Antibody mutations at the FAS1 domain of fasciclin-like arabinogalactan protein 21

A surface that mixes nonpolar and polar side chains poses a double problem: a binder has to cover the greasy parts while supplying hydrogen-bond partners to the polar groups it takes away from water. The site examined here, on the FAS1 domain of Arabidopsis thaliana fasciclin-like arabinogalactan protein 21, was of this kind. It combined a helix bearing leucines and aromatic rings, a loop carrying histidines and a lysine, and neighbouring strands of mixed character.

Target sequence: TLFAIEDASFFNTSSLHPLFLKQLLHYHTLPLMLSMDDLLKKPQGTCLPTLLHHKSVQISTVNQESRTAEVNHVRITHPDMFLGDSLVIHGVIGPFSPL

Starting antibody Fv: VH: EVQLVESGGGLVQPGGSLRLSCAASGFTFKYHNMNWVRQAPGKGLEWVGEIANIYHGGTTHYAESVKGRFTISRDDSKNSLYLQMNSLKTEDTAVYYCAREDIVLDSSGIPHASFDPWGQGTTVTVSS VL: DIVMTQTPLSLSVTPGQPASISCKSSQSLLDGIGFTGLNWVLQKPGQSPQRLIYEVSNRASGVPDRFSGSGSGTDFTLKISRVEAEDVGVYYCMQMGETITFGQGTKLEIK

Backbone model:
């Protein structure tokens, strides 16, 4: 699963190093195929592994009625943006990392 | 209760081989990265290597001092971690610990990796 | 490999007095997205190591608030505000990156 950051201005900071972009991509990518329905079934507070070594994310908010969810307190804005055989993409409002 | 119990330590001559086991209980073993850490007599802790969980395909990484001689494996159906040690040297003499890579939240709700628990250790002595 | 250097290697403290342990890394532990991966581990006499502090400053469950971690980049500190007899043991800093490395350890003793 890939969580695609929708705010393109985030990527235009003048200090973006290729290693930073690789690490950011890996932190926003899970080795799991999780649709929005799959995410909403997870208990709030569930930790999920990422492709970044030793780093995980938390499903911080789940609301079944509104069908909304947050990861590391970042809102999923476009759930199920892509549903493929080997890849699921969700749009998120910003990055999961502290910086 | 989360527990890790190492076994298989013993006395072996230089150039020999030995296989250590770590039995895990009280958690879903296949979802956790696992590590081996050793401690030579009177010395500090030294990381030996790791094996990834099922989501990362069980990939392994090793400290340079053991690369090519030691192999880490796991059997998720038996909740067991293994360390195959070949071409043993006197400097490999140590207590060997297994450790689970646990995921804990900080005050902001961001998850982080740390080692918890550690096993009780098993002693390997490489001596002529 | 990232080398972790601890000072002092041994520390003798009167009960009730503070203690401070420094840990320096050979390169910055701050990654490109804001994580450090610096932990502290305690090994009490005759026991297996145990988790103390994770991600620089977060106390593990059951760790008293007299323990605090701080630092950034290459310089990290573990402080004990009031040392108690149960705090004796060897303290290790530990970095979790591509590889995992420990400091040499700092032995804490009671005067």
């Amino acid at each position: 699963t890939l969580f695609a950051i929708e705010d393109a201005s985030f990527f235009n900071t003048s200090s973006l190093h290729p290693l930073f972009l690789k690490q950011l991509l890996h932190y926003h990518t899970l080795p799991l195929m999780l649709s929005m329905d799959d995410l909403l079934k997870k208990p709030q507070g569930t930790c999920l592994p990422t492709l970044l070594h030793h780093k995980s994310v938390q499903i911080s908010t789940v609301n079944q009625e509104s069908r909304t969810a947050e990861v590391n307190h970042v809102r999923i804005t476009h759930p199920d943006m892509f549903l493929g055989d080997s890849l699921v993409i969700h749009g998120v409002i910003g990055p999961f990392s502290p910086l | 209760e989360v527990q890790l119990v190492e076994s298989g330590g013993g006395l072996v001559q230089p150039g020999g081989s030995l296989r250590l086991s770590c039995a895990a209980s009280g958690f879903t073993f296949k979802y956790h990265n696992m590590n081996w850490v050793r401690q030579a007599p009177g010395k500090g802790l030294e990381w030996v290597g790791e094996i990834a969980n099922i989501y990362h395909g069980g990939t392994t990484h090793y400290a340079e001092s053991v690369k090519g001689r030691f192999t880490i494996s796991r059997d998720d159906s038996k909740n067991s971690l293994y360390l195959q040690m070949n071409s043993l040297k006197t400097e490999d003499t140590a207590v060997y610990y297994c450790a689970r890579e646990d995921i804990v939240l900080d005050s902001s709700g961001i998850p982080h990796a740390s080692f918890d628990p550690w096993g009780q250790g098993t002693t390997v002595t490489v001596s002529s | 490999d990232i080398v972790m250097t601890q000072t002092p290697l041994s520390l003798s403290v009167t009960p009730g007095q503070p203690a401070s342990i420094s840990c320096k890394s050979s390169q910055s532990l701050l990654d490109g997205i804001g994580f450090t991966g610096l932990n502290w581990v305690l090994q009490k006499p005759g026991q297996s190591p145990q988790r103390l502090i994770y991600e620089v400053s977060n106390r593990a469950s059951g760790v008293p608030d007299r323990f605090s971690g701080s630092g950034s980049g290459t310089d990290f500190t573990l402080k004990i505000s009031r040392v108690e007899a149960e705090d004796v043991g060897v303290y290790y800093c530990m970095q979790m990156g591509e590889t995992i490395t420990f400091g040499q350890g700092t032995k804490l003793e009671i005067k």

All structures and outcomes below were computed, and none was measured in an experiment. Residues are numbered sequentially along each chain, without a standard antibody scheme.

In the starting model, CDR-L1 lay against the target's helix and C-terminal stretch, while CDR-H3 covered the strands around target Cys47 and Gln58. CDR-H3 and CDR-L3 met at target His54, and CDR-H2 reached target Leu32, Pro49, Thr50 and His53. Each variant was made from the best design so far, called the reference, and compared with it.

1. Light-chain G32Y replaced a CDR-L1 glycine whose backbone hydrogen-bonded to target Gln23. The variant was predicted to bind far more tightly and became the reference. Tyr32 kept that bond and lay against target His17, Leu19, Phe20 and Gln23. Elsewhere, light-chain Ile33 gained a backbone hydrogen bond with target Leu99, and heavy-chain Ile110 left target Asn72. The ring probably helped by covering a partly nonpolar helix surface that glycine could not reach.

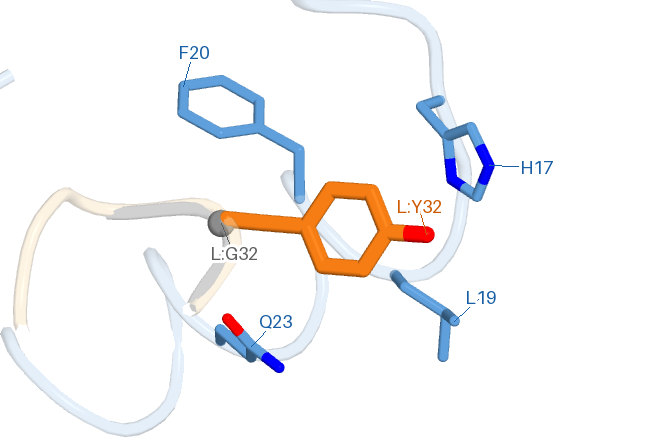
Light-chain G32Y with target His17, Leu19, Phe20 and Gln23, showing the old residue in gray, the new one in orange and the target's residues in blue. Throughout, dashed lines are the polar contacts of just the one model drawn; a bond that most other predictions lack is treated as absent in the text.

2. Light-chain Y32S put a small polar residue in place of the tyrosine spanning target His17, Leu19, Phe20 and Gln23. Binding was predicted to be weaker, so tyrosine stayed. Serine added a side-chain hydrogen bond to Gln23 but packed only against Phe20, and heavy-chain Pro111 lost contact with target Cys47. The added bond apparently could not repay the lost coverage.

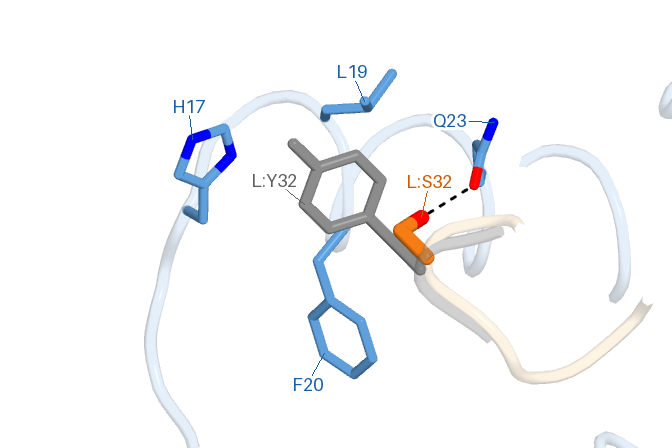
Light-chain Y32S beside target His17, Leu19, Phe20 and Gln23.

3. Light-chain Y32N exchanged the same helix-covering ring for an amide. This variant was also predicted to bind more weakly and was dropped. Asparagine touched target Leu19, Phe20 and Gln23 and added a hydrogen bond to Gln23, but missed His17; the backbone bond from light-chain Ile33 to target Leu99 also disappeared. A short polar group was probably a poor cover for leucine and phenylalanine.

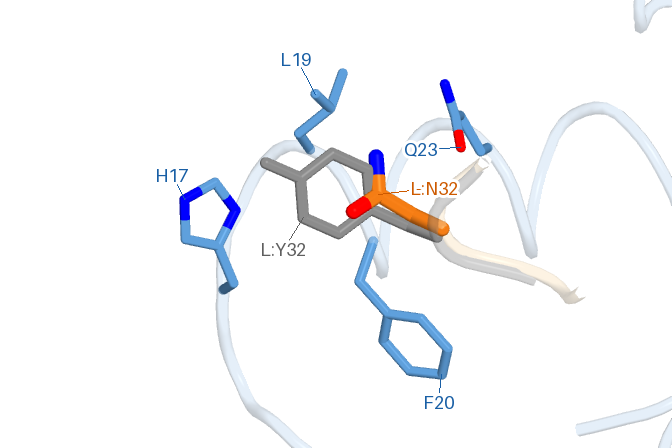
Light-chain Y32N with target His17, Leu19, Phe20 and Gln23.

4. Heavy-chain P111I altered the CDR-H3 proline that rested on target Cys47, Ser56, Val57 and Gln58. The variant was predicted to bind far more weakly, and proline was retained. The isoleucine could not be placed reliably, so no contacts explained the result. Proline restricts its own backbone, and losing that restraint may have disturbed the loop's shape.

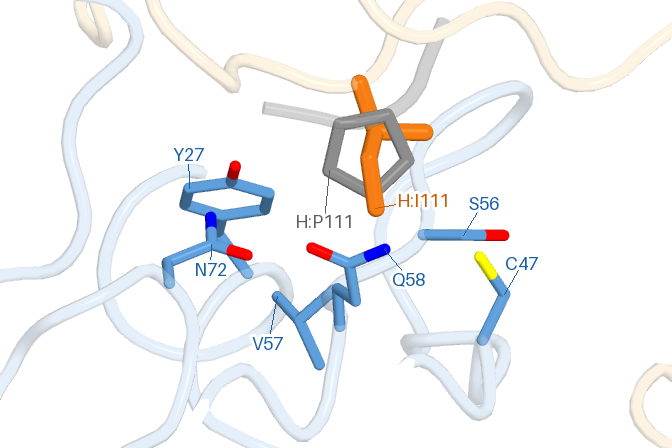
Heavy-chain P111I with target Tyr27, Cys47, Ser56, Val57, Gln58 and Asn72.

5. Heavy-chain S108L changed a CDR-H3 serine that only grazed target His73. Predicted binding was about the same, and the reference stood. Leucine likewise just brushed His73, while light-chain Ile33 lost its backbone bond with target Leu99. The position seemed too peripheral for extra nonpolar surface to be buried.

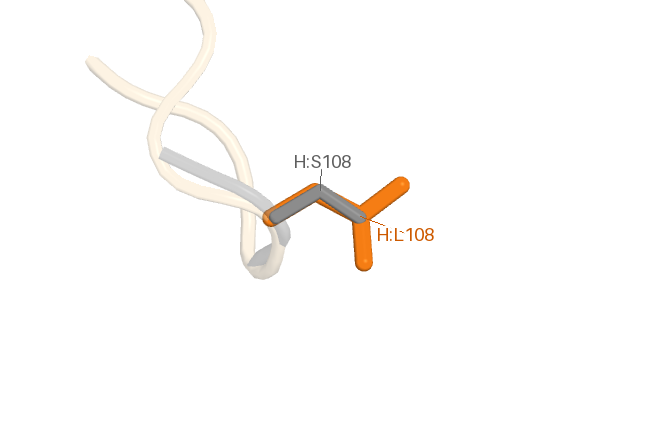
Heavy-chain S108L, with no target residue near enough to be drawn.

6. Light-chain I33M replaced a CDR-L1 isoleucine nestled among target Phe20, Gln23, Leu24, Tyr27, Leu52 and Ser97. The variant was predicted to bind about as tightly as the reference and was not adopted. Methionine occupied much the same site, now packing against target Leu99 and bonding through its backbone to Ser97. CDR-H3 gained contacts, but light-chain Tyr32 lost target His17 and light-chain Phe35 lost target Pro98. These shifts may have offset one another.

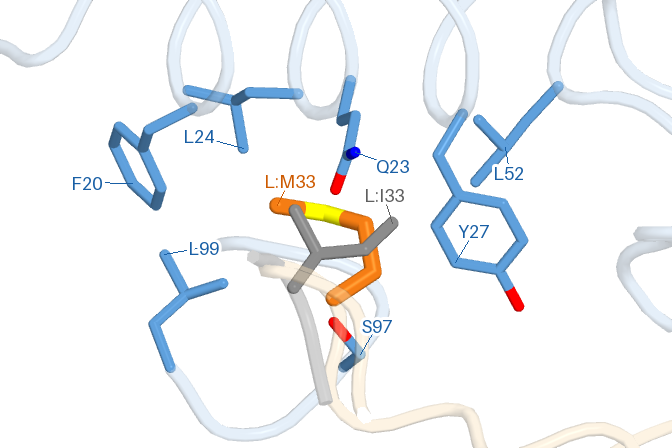
Light-chain I33M among target Phe20, Gln23, Leu24, Tyr27, Leu52, Ser97 and Leu99.

7. Light-chain I33L moved the branch point of the side chain in that same largely nonpolar site. Again predicted binding hardly changed, and isoleucine remained. Leucine no longer reached target Leu52 but preserved the other contacts. Taken with methionine, this suggested that the site accepted nonpolar side chains of similar size with little regard to shape.

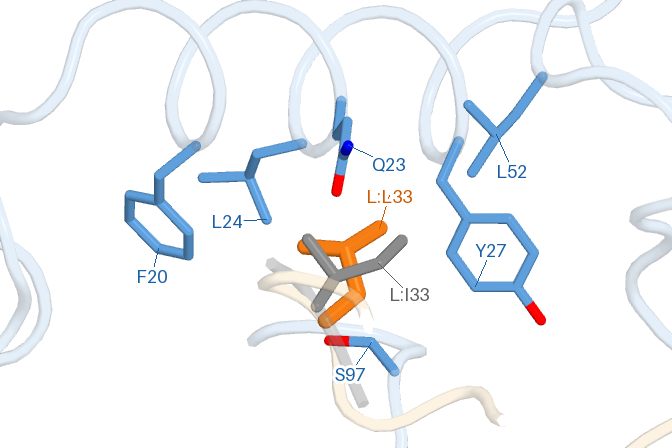
Light-chain I33L among target Phe20, Gln23, Leu24, Tyr27, Leu52 and Ser97.

8. Light-chain G37S added a side chain at a CDR-L1 position that had made no consistent contact with the target. The variant was predicted to bind more tightly and became the reference. Ser37 hydrogen-bonded to target Lys55, and heavy-chain Ile110 regained target Asn72. The hydroxyl probably helped by giving a polar partner to a lysine already partly covered by light-chain Phe35.

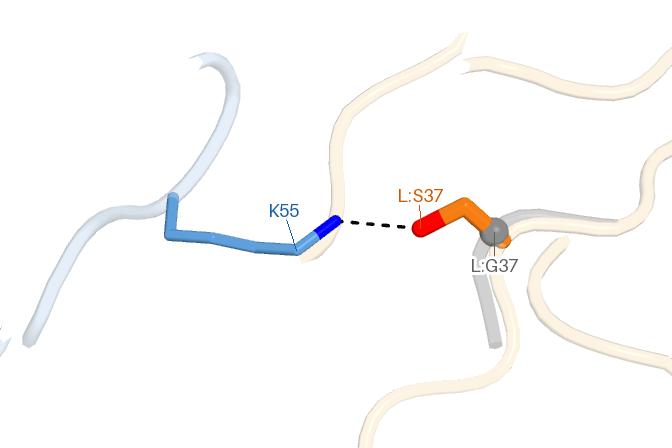
Light-chain G37S next to target Lys55.

9. Heavy-chain P111Y placed a large aromatic residue where proline had contacted target Cys47, Ser56, Val57 and Gln58. Far weaker binding was predicted, and the mutation was discarded. Tyrosine hydrogen-bonded to Gln58 but lost Val57. Although new contacts formed elsewhere in CDR-H3, heavy-chain Leu105 and Gly109 both let go of target Gln58, and heavy-chain Ile110 left target Asn72. As with isoleucine, the loop probably missed proline's compact, rigid ring.

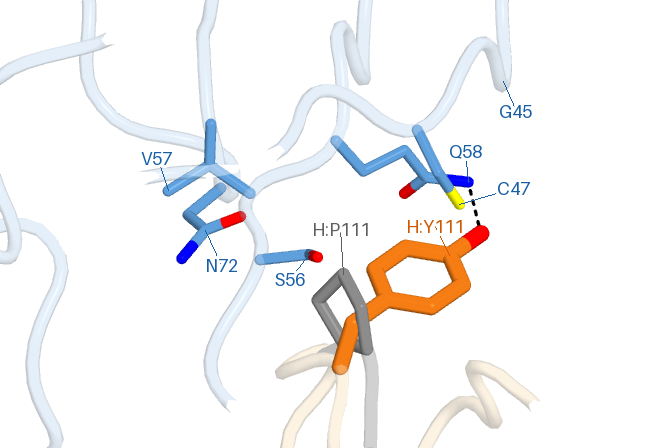
Heavy-chain P111Y with target Gly45, Cys47, Ser56, Val57, Gln58 and Asn72.

10. Light-chain Y32W enlarged the ring lying over target His17, Leu19, Phe20 and Gln23. Variant and reference were predicted to bind about equally, so tyrosine was kept. Tryptophan touched the same residues and preserved the backbone bond to Gln23. Tyrosine had apparently already covered the useful surface.

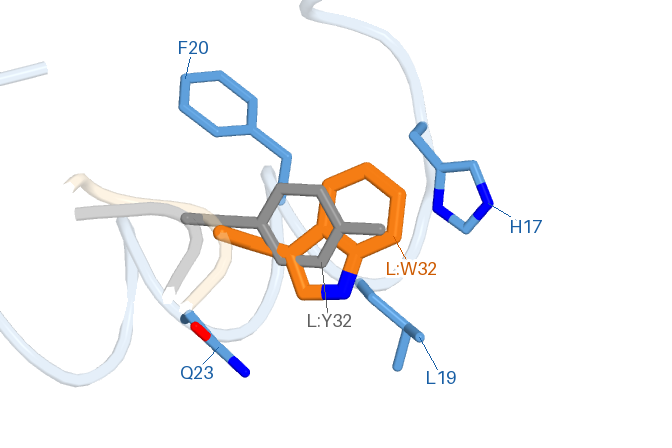
Light-chain Y32W against target His17, Leu19, Phe20 and Gln23.

11. Heavy-chain L105K introduced a positive charge at a CDR-H3 leucine that touched target Cys47 and Gln58 in the reference. The prediction showed essentially unchanged binding, and leucine stayed. Lysine retained that packing and hydrogen-bonded to target Gln58 and the backbone of target Gly45, while heavy-chain Ala113 lost target His54. The new bonds may have only repaid the cost of ordering and partly dehydrating a flexible, charged side chain.

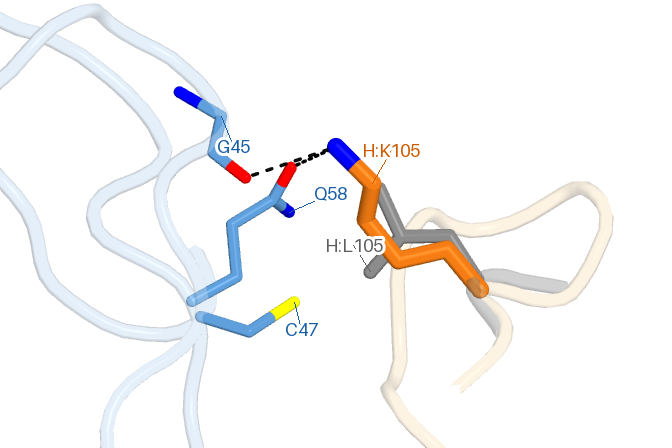
Heavy-chain L105K near target Gly45, Cys47 and Gln58.

12. Heavy-chain I103S substituted a small hydroxyl-bearing residue for a CDR-H3 isoleucine that leaned on target Cys47. This variant was predicted to bind slightly more tightly and became the reference. Serine still touched Cys47 and added a hydrogen bond to target Ser56, while heavy-chain Ile110 shifted from target Asn72 to Pro98. The small gain plausibly came from pairing a polar group on the strand without giving up the existing contact.

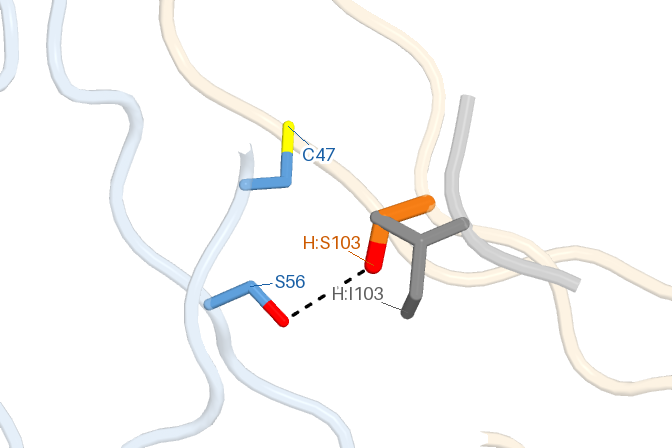
Heavy-chain I103S with target Cys47 and Ser56.

13. Heavy-chain S108H put an imidazole ring at the position where serine skimmed target His73. No appreciable change in binding was predicted, and serine was retained. Histidine made equally little contact; heavy-chain Ser103 lost target Cys47, and heavy-chain Ile110 lost target Pro98. Like leucine, it probably lay too far out to matter.

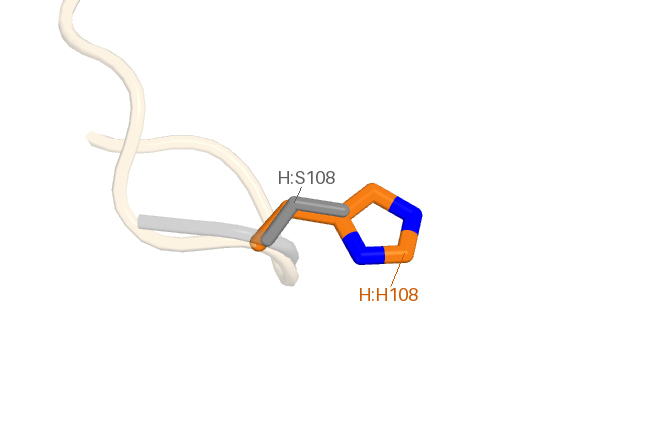
Heavy-chain S108H, with no target residue close enough to appear.

14. Light-chain G34W placed a bulky ring at a CDR-L1 glycine in marginal contact with target Pro98. The variant was predicted to bind more weakly and was set aside. Tryptophan reached target Leu99, but light-chain Ile33 lost its packing against target Ser97, and light-chain Phe35 moved from target Pro98 to Ser97. Making room for the side chain seemed to unsettle both neighbours.

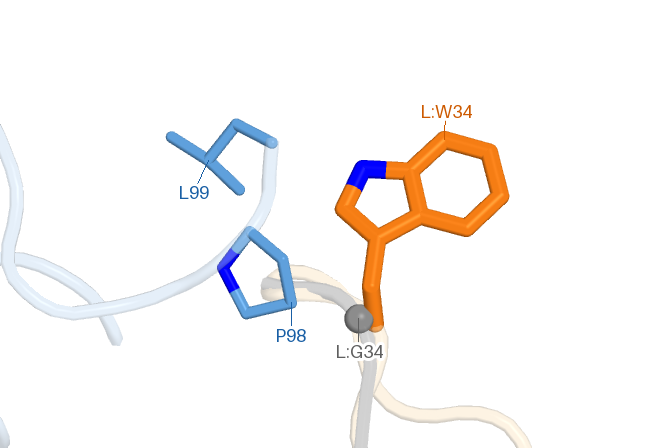
Light-chain G34W beside target Pro98 and Leu99.

15. Light-chain Y32M swapped the ring covering target His17, Leu19, Phe20 and Gln23 for a flexible thioether chain. Predicted binding stayed level, leaving the reference unchanged. Methionine reproduced tyrosine's contacts, including the backbone bond to Gln23. Across everything tried here, reach and nonpolar surface appeared to matter more than aromaticity.

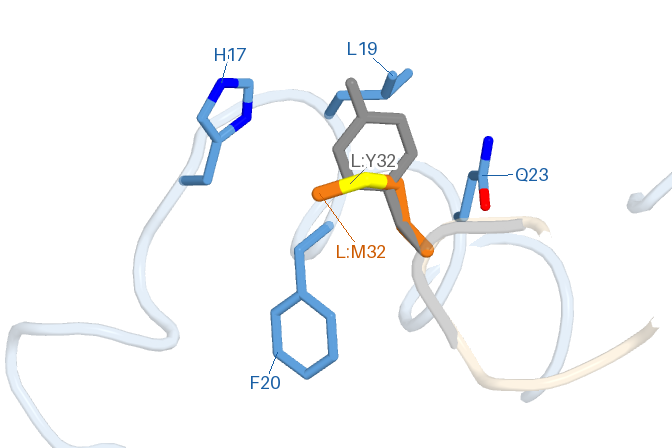
Light-chain Y32M with target His17, Leu19, Phe20 and Gln23.

16. Heavy-chain A113Y enlarged a CDR-H3 alanine that sat against target His54. The variant was predicted to bind far more weakly, so alanine stayed. Tyrosine contacted target His54 and Lys55 and hydrogen-bonded to target Ser56. However, heavy-chain Ser103 lost both Cys47 and Ser56 on the target, and heavy-chain Glu101 stopped packing against His54. The ring probably made its own contacts by crowding out better-fitting ones.

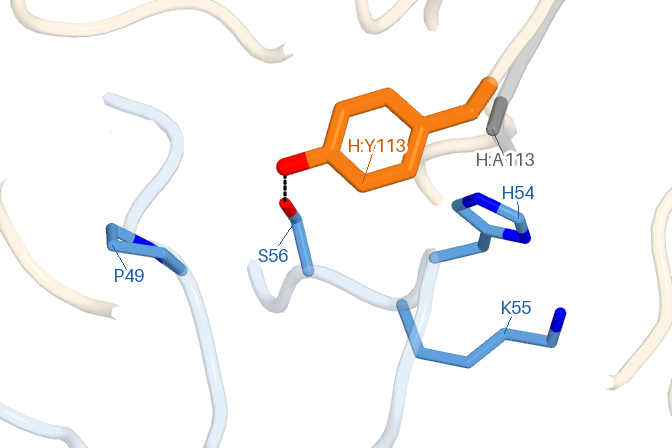
Heavy-chain A113Y with target Pro49, His54, Lys55 and Ser56.

17. Light-chain G34V gave a short branched side chain to the glycine that grazed target Pro98. Weaker binding was predicted, and glycine was kept. Like tryptophan, valine touched target Leu99 while light-chain Ile33 lost its packing against target Ser97, although a backbone bond to that serine formed. Because side chains of such different sizes both hurt, the loop may have needed a backbone shape that glycine adopts most easily.

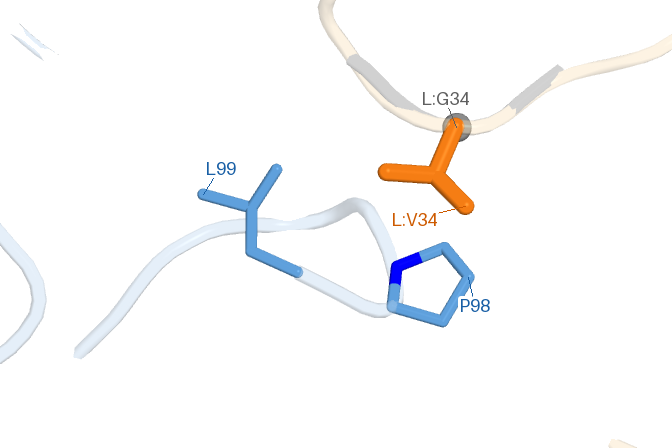
Light-chain G34V near target Pro98 and Leu99.

18. Light-chain G97L replaced a CDR-L3 glycine whose backbone hydrogen-bonded to target His54. This variant was predicted to bind more weakly and was not carried forward. The backbone bond disappeared, and leucine made only glancing contact with target His53 and His54. Heavy-chain Glu101 also lost its hydrogen bond and packing with His54, which bonded to heavy-chain Glu50 instead. The added bulk probably disrupted the polar network around this histidine.

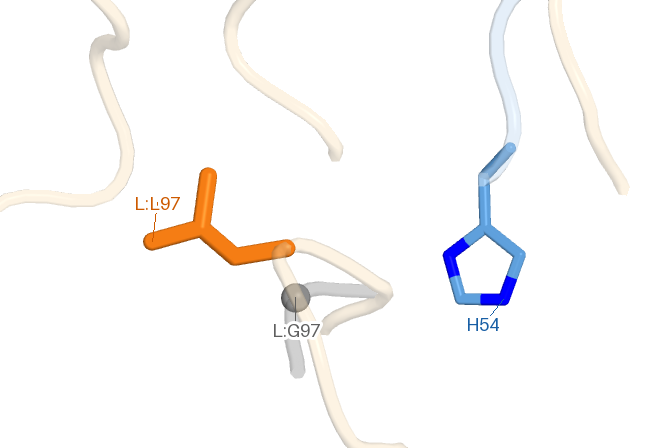
Light-chain G97L next to target His54.

The best design overall was variant 12, which carried light-chain G32Y/G37S and heavy-chain I103S. It was predicted to bind far more tightly than the starting antibody, and its interface was modelled with confidence.

Final sequence: VH: EVQLVESGGGLVQPGGSLRLSCAASGFTFKYHNMNWVRQAPGKGLEWVGEIANIYHGGTTHYAESVKGRFTISRDDSKNSLYLQMNSLKTEDTAVYYCAREDSVLDSSGIPHASFDPWGQGTTVTVSS VL: DIVMTQTPLSLSVTPGQPASISCKSSQSLLDYIGFTSLNWVLQKPGQSPQRLIYEVSNRASGVPDRFSGSGSGTDFTLKISRVEAEDVGVYYCMQMGETITFGQGTKLEIK

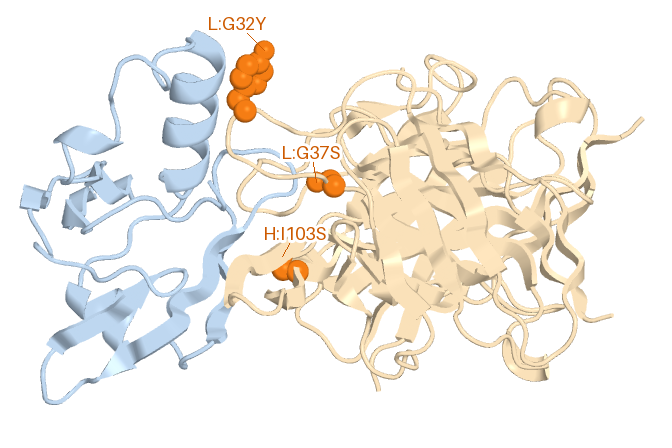
The whole final complex, with the target in pale blue, the antibody in pale orange and the side chains that differ from the start as orange spheres.

On the target's helix, the predictions favored broad nonpolar coverage. The largest gain came at light-chain position 32, where tyrosine, tryptophan and methionine served about equally over target His17, Leu19, Phe20 and Gln23, and glycine, serine and asparagine did worse. Light-chain position 33 accepted isoleucine, leucine or methionine. Around the polar loop and strand, the predictions favored small hydrogen-bonding side chains: serine at light-chain 37 for target Lys55 and, by a slight margin, serine at heavy-chain 103 for target Ser56.

The predictions also favored keeping heavy-chain Pro111 on the strands, small residues at heavy-chain 113 and light-chain 97 around target His54, and glycine at light-chain 34. Larger side chains at these positions were the changes to avoid, even when they made new contacts. The mutations tried at heavy-chain 105 and 108 made little difference. Heavy-chain Glu50, Tyr55, His56, Glu101, Gly109 and Ile110 and light-chain Phe35 and Met96 completed the modelled interface, but they were never mutated, so their side-chain preferences remained untested.